# Mutational analysis of a nanobody modelled against Allobaculum Prp

The target was the ribosomal-processing cysteine protease Prp from Allobaculum, possibly a single domain of it: MIRITVDLNQRNDIVSLQITGHADSAPYGKDLVCAGVSAVAITGLNAIDELFPDACDLECSNNRIRAAVRKPNAELQTALLMLATQLRNLAEDSAEYVTMETRQL

The starting binder was a nanobody (VHH): QVQLVESGGGSVQAGGSLRLSCAASGSTFGVEPNGWYRQAPGKQRELVAAISALGLTKYADFVKGRFTISRDNAKNTVYLQMNSLKPEDTAVYYCKARRRFTAGEPMKWDYWGQGTQVTVSS

Backbone model:
């Protein structure tokens, strides 16, 4: 089960995005979903890092992909919303393998 | 495995110019020099300029058009042309590169050069 978590502050701005989960043994098709989610997340974090230097704390490891906002700005919010929307679309298409949760902090 | 080599620092009079260079060598796959930072004594390291792979540039407010960042992709080298230098620009200037994330890669997200001193006299 892949778990996507988006944290919002009281103003409904994205303050963090996190992807966790693993496939211990994947049935056919689950590997494609994991690859799709990973591709979107990893390329998204790379783009955020390039376009908004030092704006986020970024992590990518075998167990977790995470972006946390350090220096907020409106352009970054639009970019994070685009990434979160792409991930939401993937989760809806693959609800058996991917869950997405939005949390109000 | 990745080395960032900075050059071009030194001492100049106020109003002068310097051109900093930073070249990446070693195992550079996915590692691009993309920015310059500076640190004056007793202060935190601060962004000076950054350049994206598409050539989009960003500058700190204190630059005010005096510095220009550029990149030579064939040489994996980033430059900082510094004009109209002021005594307040005195600092150690650091080149930064990021390794792009790949699936399964652990942790080393940032690479830094050793720094090059820039000193601007009144």
């Amino acid at each position: 089960m892949i778990r996507i978590t988006v944290d919002l502050n009281q103003r409904n701005d994205i303050v963090s995005l996190q992807i966790t989960g693993h496939a211990d043994s994947a049935p056919y098709g689950k590997d494609l979903v994991c690859a799709g989610v990973s591709a979107v997340a990893i390329t998204g974090l790379n783009a955020i890092d390039e376009l908004f230097p030092d704006a986020c704390d970024l992590e990518c490891s075998n167990n977790r992909i995470r972006a946390a906002v350090r220096k907020p700005n409106a352009e970054l919010q639009t970019a994070l919303l685009m990434l979160a929307t792409q991930l939401r679309n993937l989760a809806e298409d693959s609800a058996e393998y991917v869950t997405m949760e939005t949390r109000q902090l | 495995q990745v080395q960032l080599v900075e050059s071009g620092g030194g001492s100049v009079q106020a109003g002068g110019s310097l051109r900093l260079s930073c070249a990446a060598s070693g195992s550079t796959f996915g590692v691009e020099p993309n920015g310059w930072y500076r640190q004056a004594p007793g202060k935190q390291r601060e962004l000076v300029a950054a350049i994206s792979a598409l050539g989009l540039t960003k500058y700190a407010d204190f630059v005010k058009g005096r510095f220009t960042i550029s990149r030579d992709n064939a040489k994996n080298t980033v430059y900082l042309q510094m004009n109209s230098l002021k005594p307040e620009d005195t600092a150690v200037y650091y080149c930064k590169a990021r390794r792009r994330f790949t699936a399964g890669e652990p942790m080393k997200w940032d690479y830094w050069g050793q720094g090059t001193q820039v000193t601007v006299s009144s």

The site examined comprised a helical face of the target from Ile42 to Leu51, a loop carrying Pro53 and Asp54, a strand from Cys56 to Ser61, and neighbors including Asn62, Arg70 and Lys71. Numbering is sequential along each chain and follows no antibody scheme.

Binding was never measured; all structures and outcomes were computed. Each design was made from, and compared with, the baseline, meaning the best design up to that point. The first baseline was the starting nanobody, which could not be placed reliably on the target.

## 1. S52D and G104N

With S52D in CDR2 and G104N in CDR3, the predicted grip on the target loosened. The mutations added a negative charge and replaced a flexible glycine, but without a dependable pose for either binder, contacts could not explain the result.

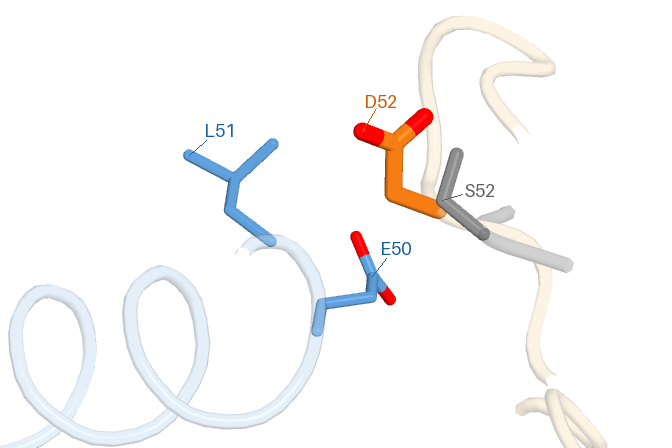
Position of S52D with target Glu50 and Leu51, showing the old side chain in gray, the new one in orange and target residues in blue. These views use one predicted model apiece and draw its polar contacts as dashes; a bond that most other predictions lack is treated as absent in the text.

## 2. A50L, L56F and R98E

A50L and L56F were made in CDR2, and R98E in CDR3. The predicted outcome for binding was a decline. Two side chains grew and a positive charge became negative, but the pose remained too uncertain to implicate any of them.

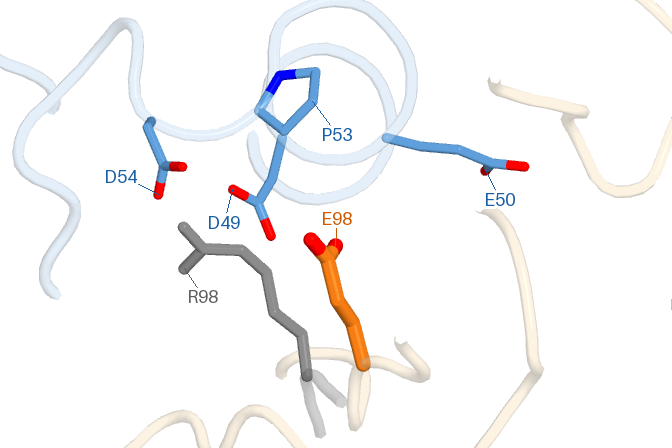
R98E with target Asp49, Glu50, Pro53 and Asp54.

## 3. S52T and F101Y

Predicted affinity with S52T in CDR2 and F101Y in CDR3 was roughly maintained. These conservative mutations added a methyl and a hydroxyl group, respectively, and left the binding mode unresolved.

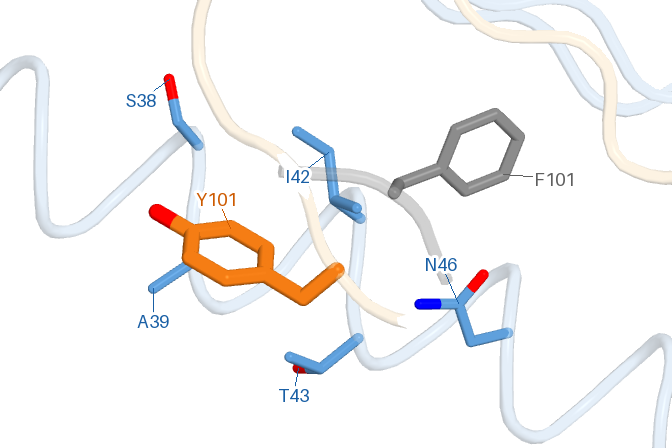
F101Y with target Ile42, Thr43 and Asn46, the old binder superimposed on the new pose.

## 4. F101I, A103L and G104F

F101I, A103L and G104F, all in CDR3, made little difference to predicted binding. A more hydrophobic loop did not yield a reliable pose, and the starting sequence remained the baseline.

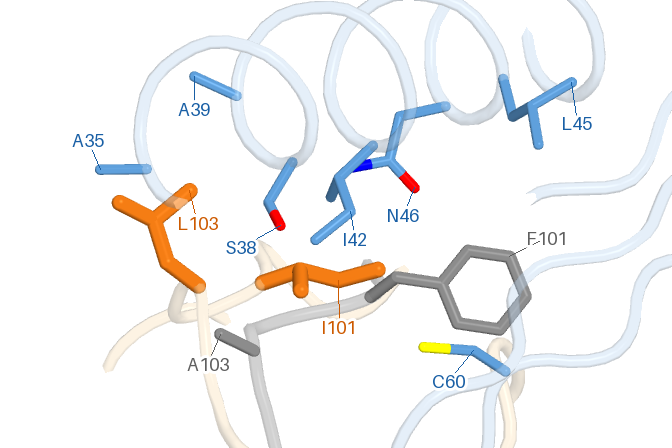
F101I and A103L with target Ile42, Leu45, Asn46 and Cys60.

## 5. S52D, L56S and F101Y

Combining S52D and L56S in CDR2 with F101Y in CDR3 placed predicted binding below the baseline. Aspartate at binder position 52 had now appeared in two poorer designs, although never alone and never with interpretable contacts.

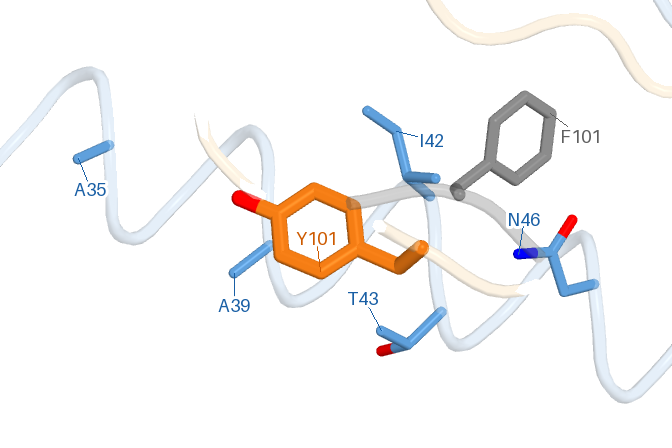
F101Y with target Ile42, Thr43 and Asn46, the old binder overlaid on the new pose.

## 6. K58N and K96I

With K58N in CDR2 and K96I in CDR3, the predicted grip tightened. A defined pose emerged, in which binder Asn58 hydrogen-bonded to the backbone of target Leu51 and lay against target Pro53. A short amide plausibly suited the exposed backbone at this helix end. Binder Ile96 made no persistent contact, but neither mutation was tested alone. Both entered the baseline.

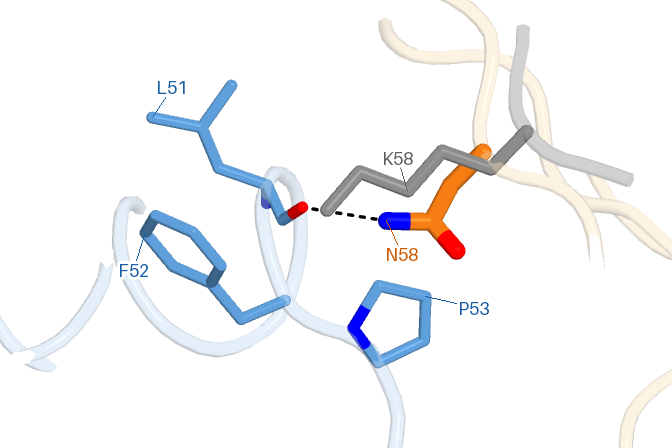
K58N with target Leu51, Phe52 and Pro53.

## 7. A53P and R100Y

A53P was introduced in CDR2 and R100Y in CDR3. The predicted outcome was a steep decline. Binder Ala53 had formed a backbone hydrogen bond to target Glu50, and binder Arg100 had rested on target Asn46; the variant had no reliable pose. Proline lacks a backbone NH and tyrosine removed a positive charge from an acidic neighborhood, so either could have contributed.

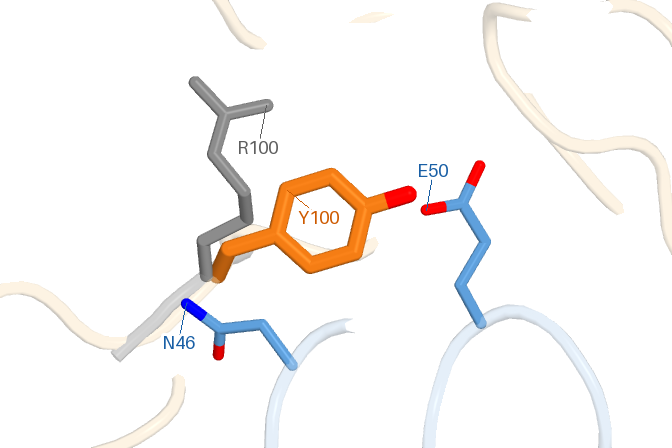
R100Y with target Asn46 and Glu50.

## 8. R98Q, F101Y and A103G

Predicted affinity with the CDR3 mutations R98Q, F101Y and A103G decreased sharply, and the pose became uncertain. Binder Arg98 had formed salt bridges with target Asp49 and Asp54, which neutral glutamine could not reproduce. Binder Phe101 had contacted target Asn46, Leu58 and Cys60, while binder Ala103 only grazed target Ile42. The lost charge was a plausible cause, though the added hydroxyl or more flexible backbone may also have mattered.

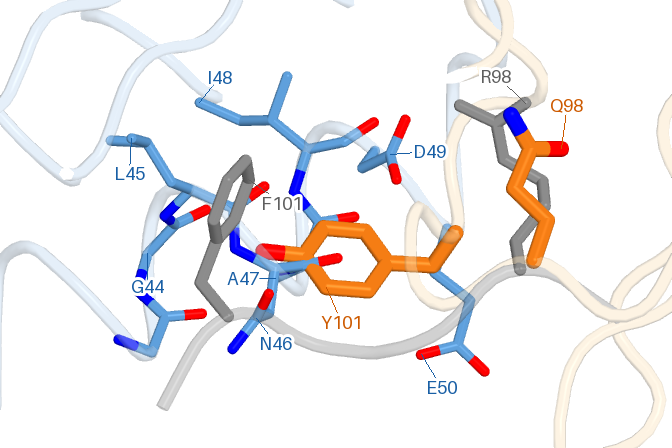
F101Y and R98Q with target Leu45, Asn46, Asp49 and Glu50, the variant superimposed on the earlier pose.

## 9. F101M and T102D

For F101M with T102D, both in CDR3, the prediction was impaired binding. Binder Met101 kept the backbone hydrogen bond to target Asn46 and packed against target Ile42, Leu45, Leu58 and Cys60. Binder position 102 exchanged a glancing contact with target Ile42 for one with Cys60. Since methionine appeared well accommodated, the cost may have come from placing aspartate beside a nonpolar patch.

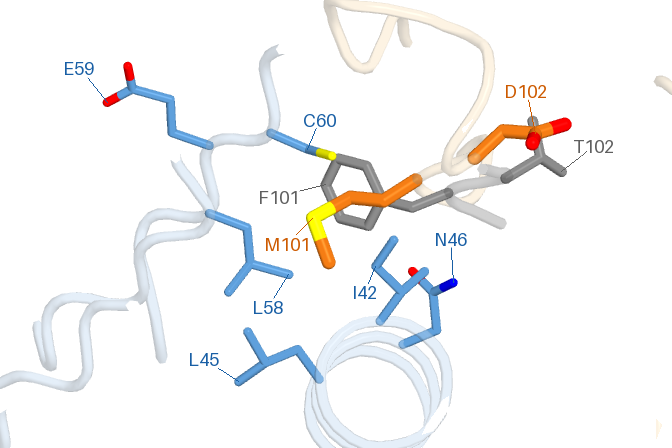
F101M and T102D with target Ile42, Leu45, Asn46, Leu58 and Cys60.

## 10. L56H and A103P

L56H in CDR2 and A103P in CDR3 placed predicted binding above the baseline. Marginal contacts became real packing: binder His56 against target Leu51, and binder Pro103 against target Ile42. Both rings offered surface to aliphatic side chains, and proline may also have stiffened CDR3. The pair was carried forward.

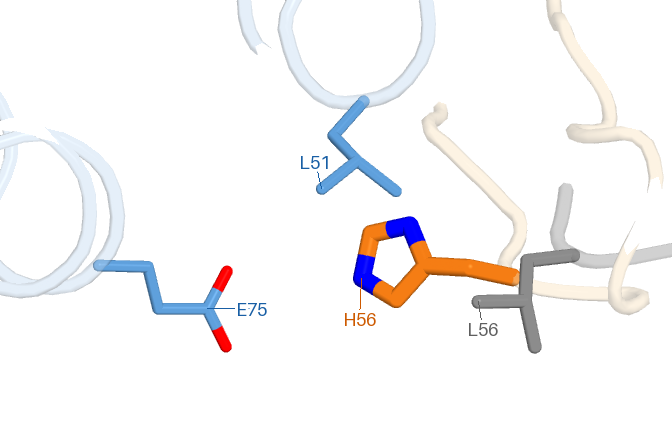
L56H with target Leu51 and Glu75.

## 11. A50P and G104E

With A50P in CDR2 and G104E in CDR3, the predicted grip loosened. Binder Pro50 packed more fully on target Pro53 than alanine had, and binder Phe101 reached target Leu45. However, binder Asn58 lost its hold on target Leu51 and Pro53, and binder Glu104 gave up glycine's faint contact with target Asn62. The local gains apparently did not offset the disturbance to CDR2.

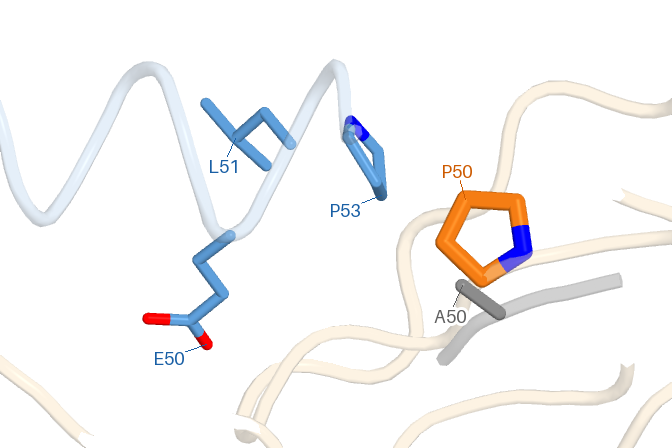
A50P with target Glu50, Leu51 and Pro53.

## 12. R99N and K108Y

R99N and K108Y were made in CDR3. Predicted binding declined. Binder Arg99 had only brushed target Asp49, but binder Lys108 had formed a salt bridge with it. The new Asn99 made no lasting contact, and Tyr108 merely skimmed target Leu58 and Cys60. The pose shifted, gaining a hydrogen bond from binder Tyr37 to target Arg70 but losing that from binder Asn58 to target Leu51. Removing positive charge near target Asp49 was a likely cost.

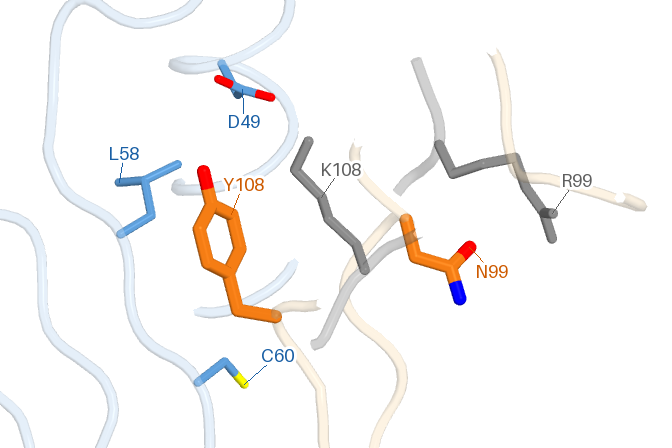
K108Y and R99N with target Asp49, Leu58 and Cys60.

## 13. S52R and F101S

Predicted affinity with S52R in CDR2 and F101S in CDR3 fell steeply, leaving no dependable pose. Binder Ser52 had sat against target Glu50, where arginine may have been too bulky despite its complementary charge. Serine at binder position 101 was probably too small and polar to replace phenylalanine's packing on target Leu58 and Cys60.

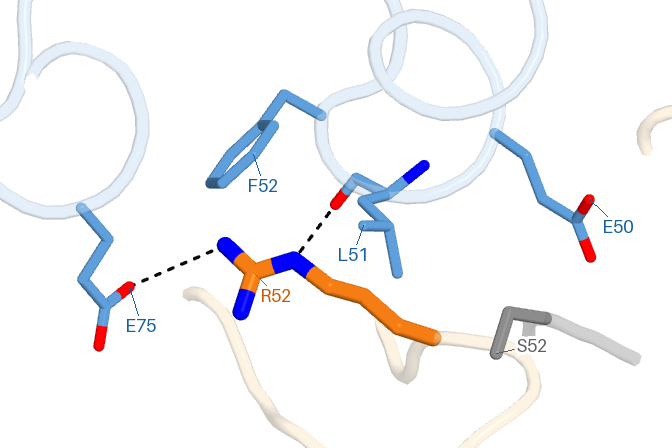
S52R with target Glu50, Leu51, Phe52 and Glu75.

## 14. A53L and K108H

For A53L in CDR2 with K108H in CDR3, the prediction was severe impairment, and the binder could no longer be placed reliably. Leucine may have crowded the backbone contact between binder Ala53 and target Glu50. Histidine, shorter than lysine and mostly uncharged, was unlikely to preserve the salt bridge to target Asp49.

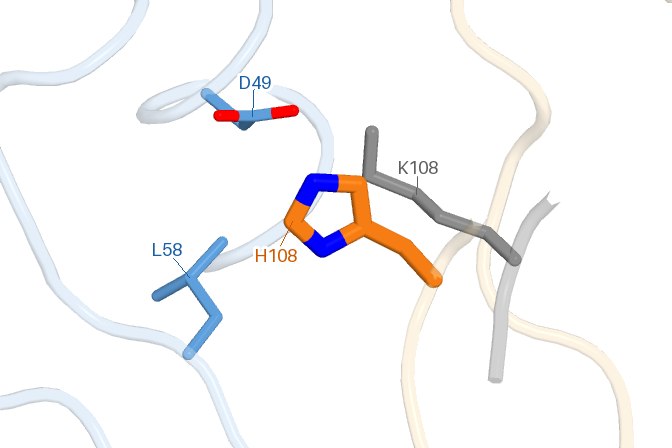
K108H with target Asp49 and Leu58.

## 15. L54G, I96K and F101M

L54G in CDR2, with I96K and F101M in CDR3, placed predicted binding above the baseline. Binder positions 54 and 96 had lacked stable contacts; now Gly54 formed a backbone hydrogen bond to target Glu50, and the restored Lys96 paired with target Asp54. Binder Met101 kept the backbone bond to target Asn46 and, unlike the baseline phenylalanine, reached target Ile42 and Leu45.

The pose shifted: binder Asn34 and Tyr37 hydrogen-bonded to target Asp54 and Arg70, respectively, while binder Ala53 and Asn58 lost their bonds to target Glu50 and Leu51. All three mutations were retained. The result suggested that isoleucine had been dispensable in design 6, and that methionine's presence need not explain the decline in design 9.

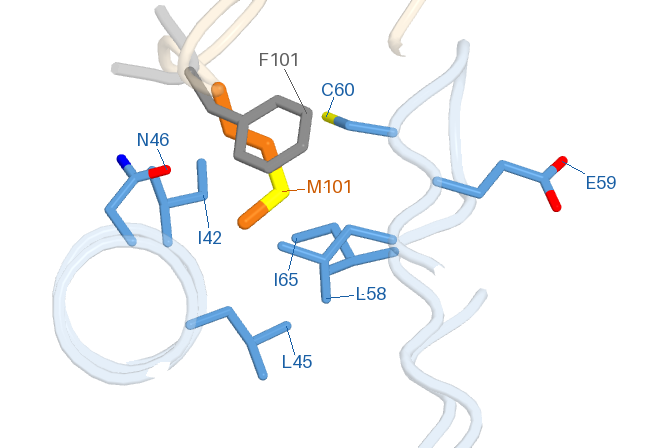
F101M with target Ile42, Leu45, Asn46, Leu58 and Cys60.

## 16. E32N, N34M and W109L

With E32N and N34M in CDR1 and W109L in CDR3, the predicted grip tightened greatly. Binder Glu32 and Trp109 had made no steady contact. Asn32 now hydrogen-bonded to target Glu50, plausibly also relieving repulsion between like charges, and the smaller Leu109 settled against target Leu58 and Glu59. Binder Pro33 gained packing on target Asp49 and Pro53. Binder Met34 lost asparagine's hydrogen bond to target Asp54, so its contribution, if any, was probably indirect. This design became the baseline.

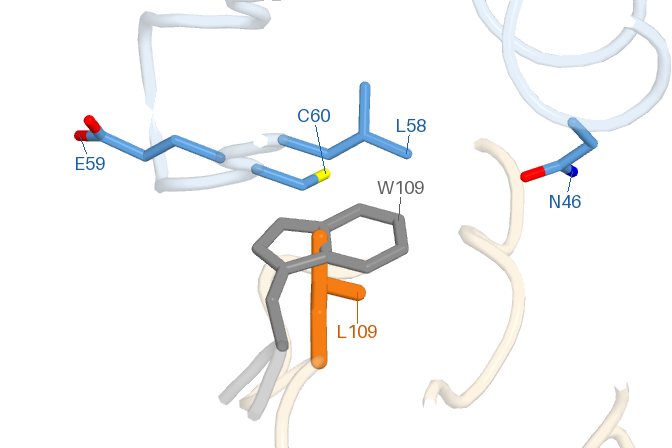
W109L with target Asn46, Leu58, Glu59 and Cys60.

## 17. A50Q and T57I

A50Q and T57I were made in CDR2. Predicted binding declined sharply. Binder Ala50 had fitted against target Pro53 and Asp54, whereas glutamine retained only Pro53. Binder Ile57 lost threonine's light contact with that proline, and binder Pro33 and Tyr37 also lost packing. The longer side chain at binder position 50 may have pried open a close fit.

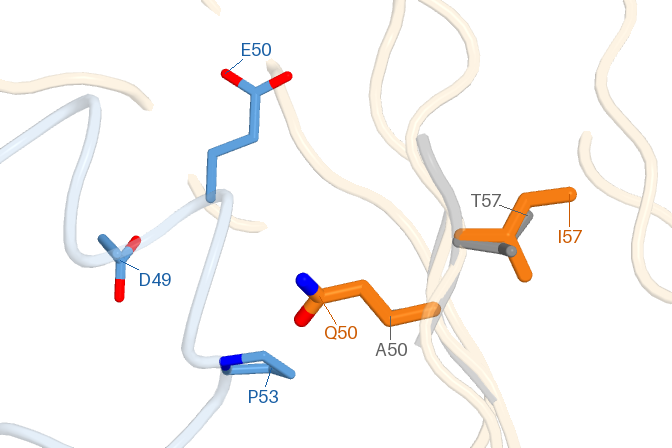
A50Q and T57I with target Asp49, Glu50 and Pro53, the old binder overlaid on the new pose.

## 18. R98S and P103K

Predicted affinity with R98S and P103K in CDR3 decreased. Binder Arg98 had formed a salt bridge with target Asp49, hydrogen-bonded to the backbone of target Cys56 and packed on target Leu58; serine only grazed target Asp54. Binder Lys103 lost proline's packing on target Ile42. Both losses probably contributed, and neither mutation was kept.

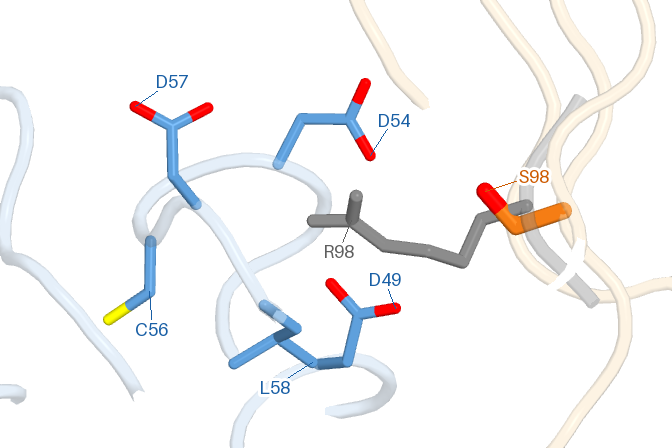
R98S with target Asp49, Asp54, Cys56 and Leu58.

## The resulting complex

Design 16 was the best overall, with a confidently modelled interface and much stronger predicted binding than the start. It carried E32N, N34M, L54G, L56H, K58N, F101M, A103P and W109L.

Its sequence was: QVQLVESGGGSVQAGGSLRLSCAASGSTFGVNPMGWYRQAPGKQRELVAAISAGGHTNYADFVKGRFTISRDNAKNTVYLQMNSLKPEDTAVYYCKARRRMTPGEPMKLDYWGQGTQVTVSS

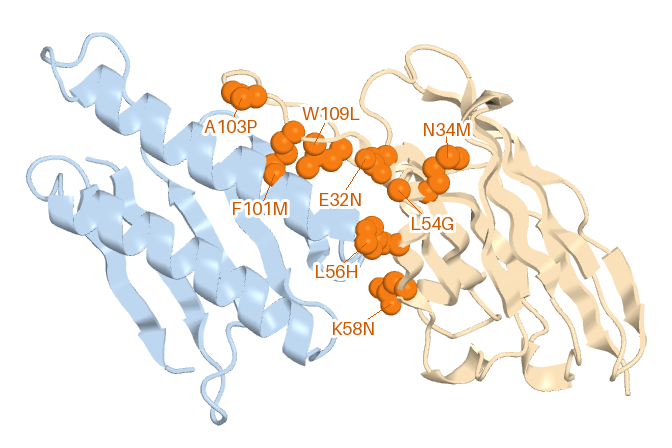
The whole final complex, with the target in pale blue, the binder in pale orange and side chains differing from the start as orange spheres.

## What the predictions favored

Because mutations were always combined, individual preferences remained inferences. The target's acidic residues favored long, positively charged partners: binder Arg98 for Asp49, binder Lys96 for Asp54, and, in earlier poses, binder Lys108 for Asp49. Target Glu50 was served by small polar residues, binder Asn32 and Ser52. In the framework, binder Tyr37 engaged target Asp54 and Arg70, and binder Asp61 paired with target Lys71.

The nonpolar patch of target Ile42, Leu45, Leu58 and Cys60 favored hydrophobic side chains of moderate size, supplied by binder Met101, Pro103 and Leu109, with backbone hydrogen bonds from binder Met101 to target Asn46 and binder Met107 to target Cys60. Around target Leu51 and Pro53, the models favored close packing by binder Pro33, Ala50 and His56, and an amide at binder position 58 to bond with the target backbone.

The predictions argued against removing the positive charge at binder positions 98 or 108, enlarging Ala50 or Ala53, placing a charge at position 52, or presenting small polar or charged side chains to the nonpolar patch from positions 101 to 103.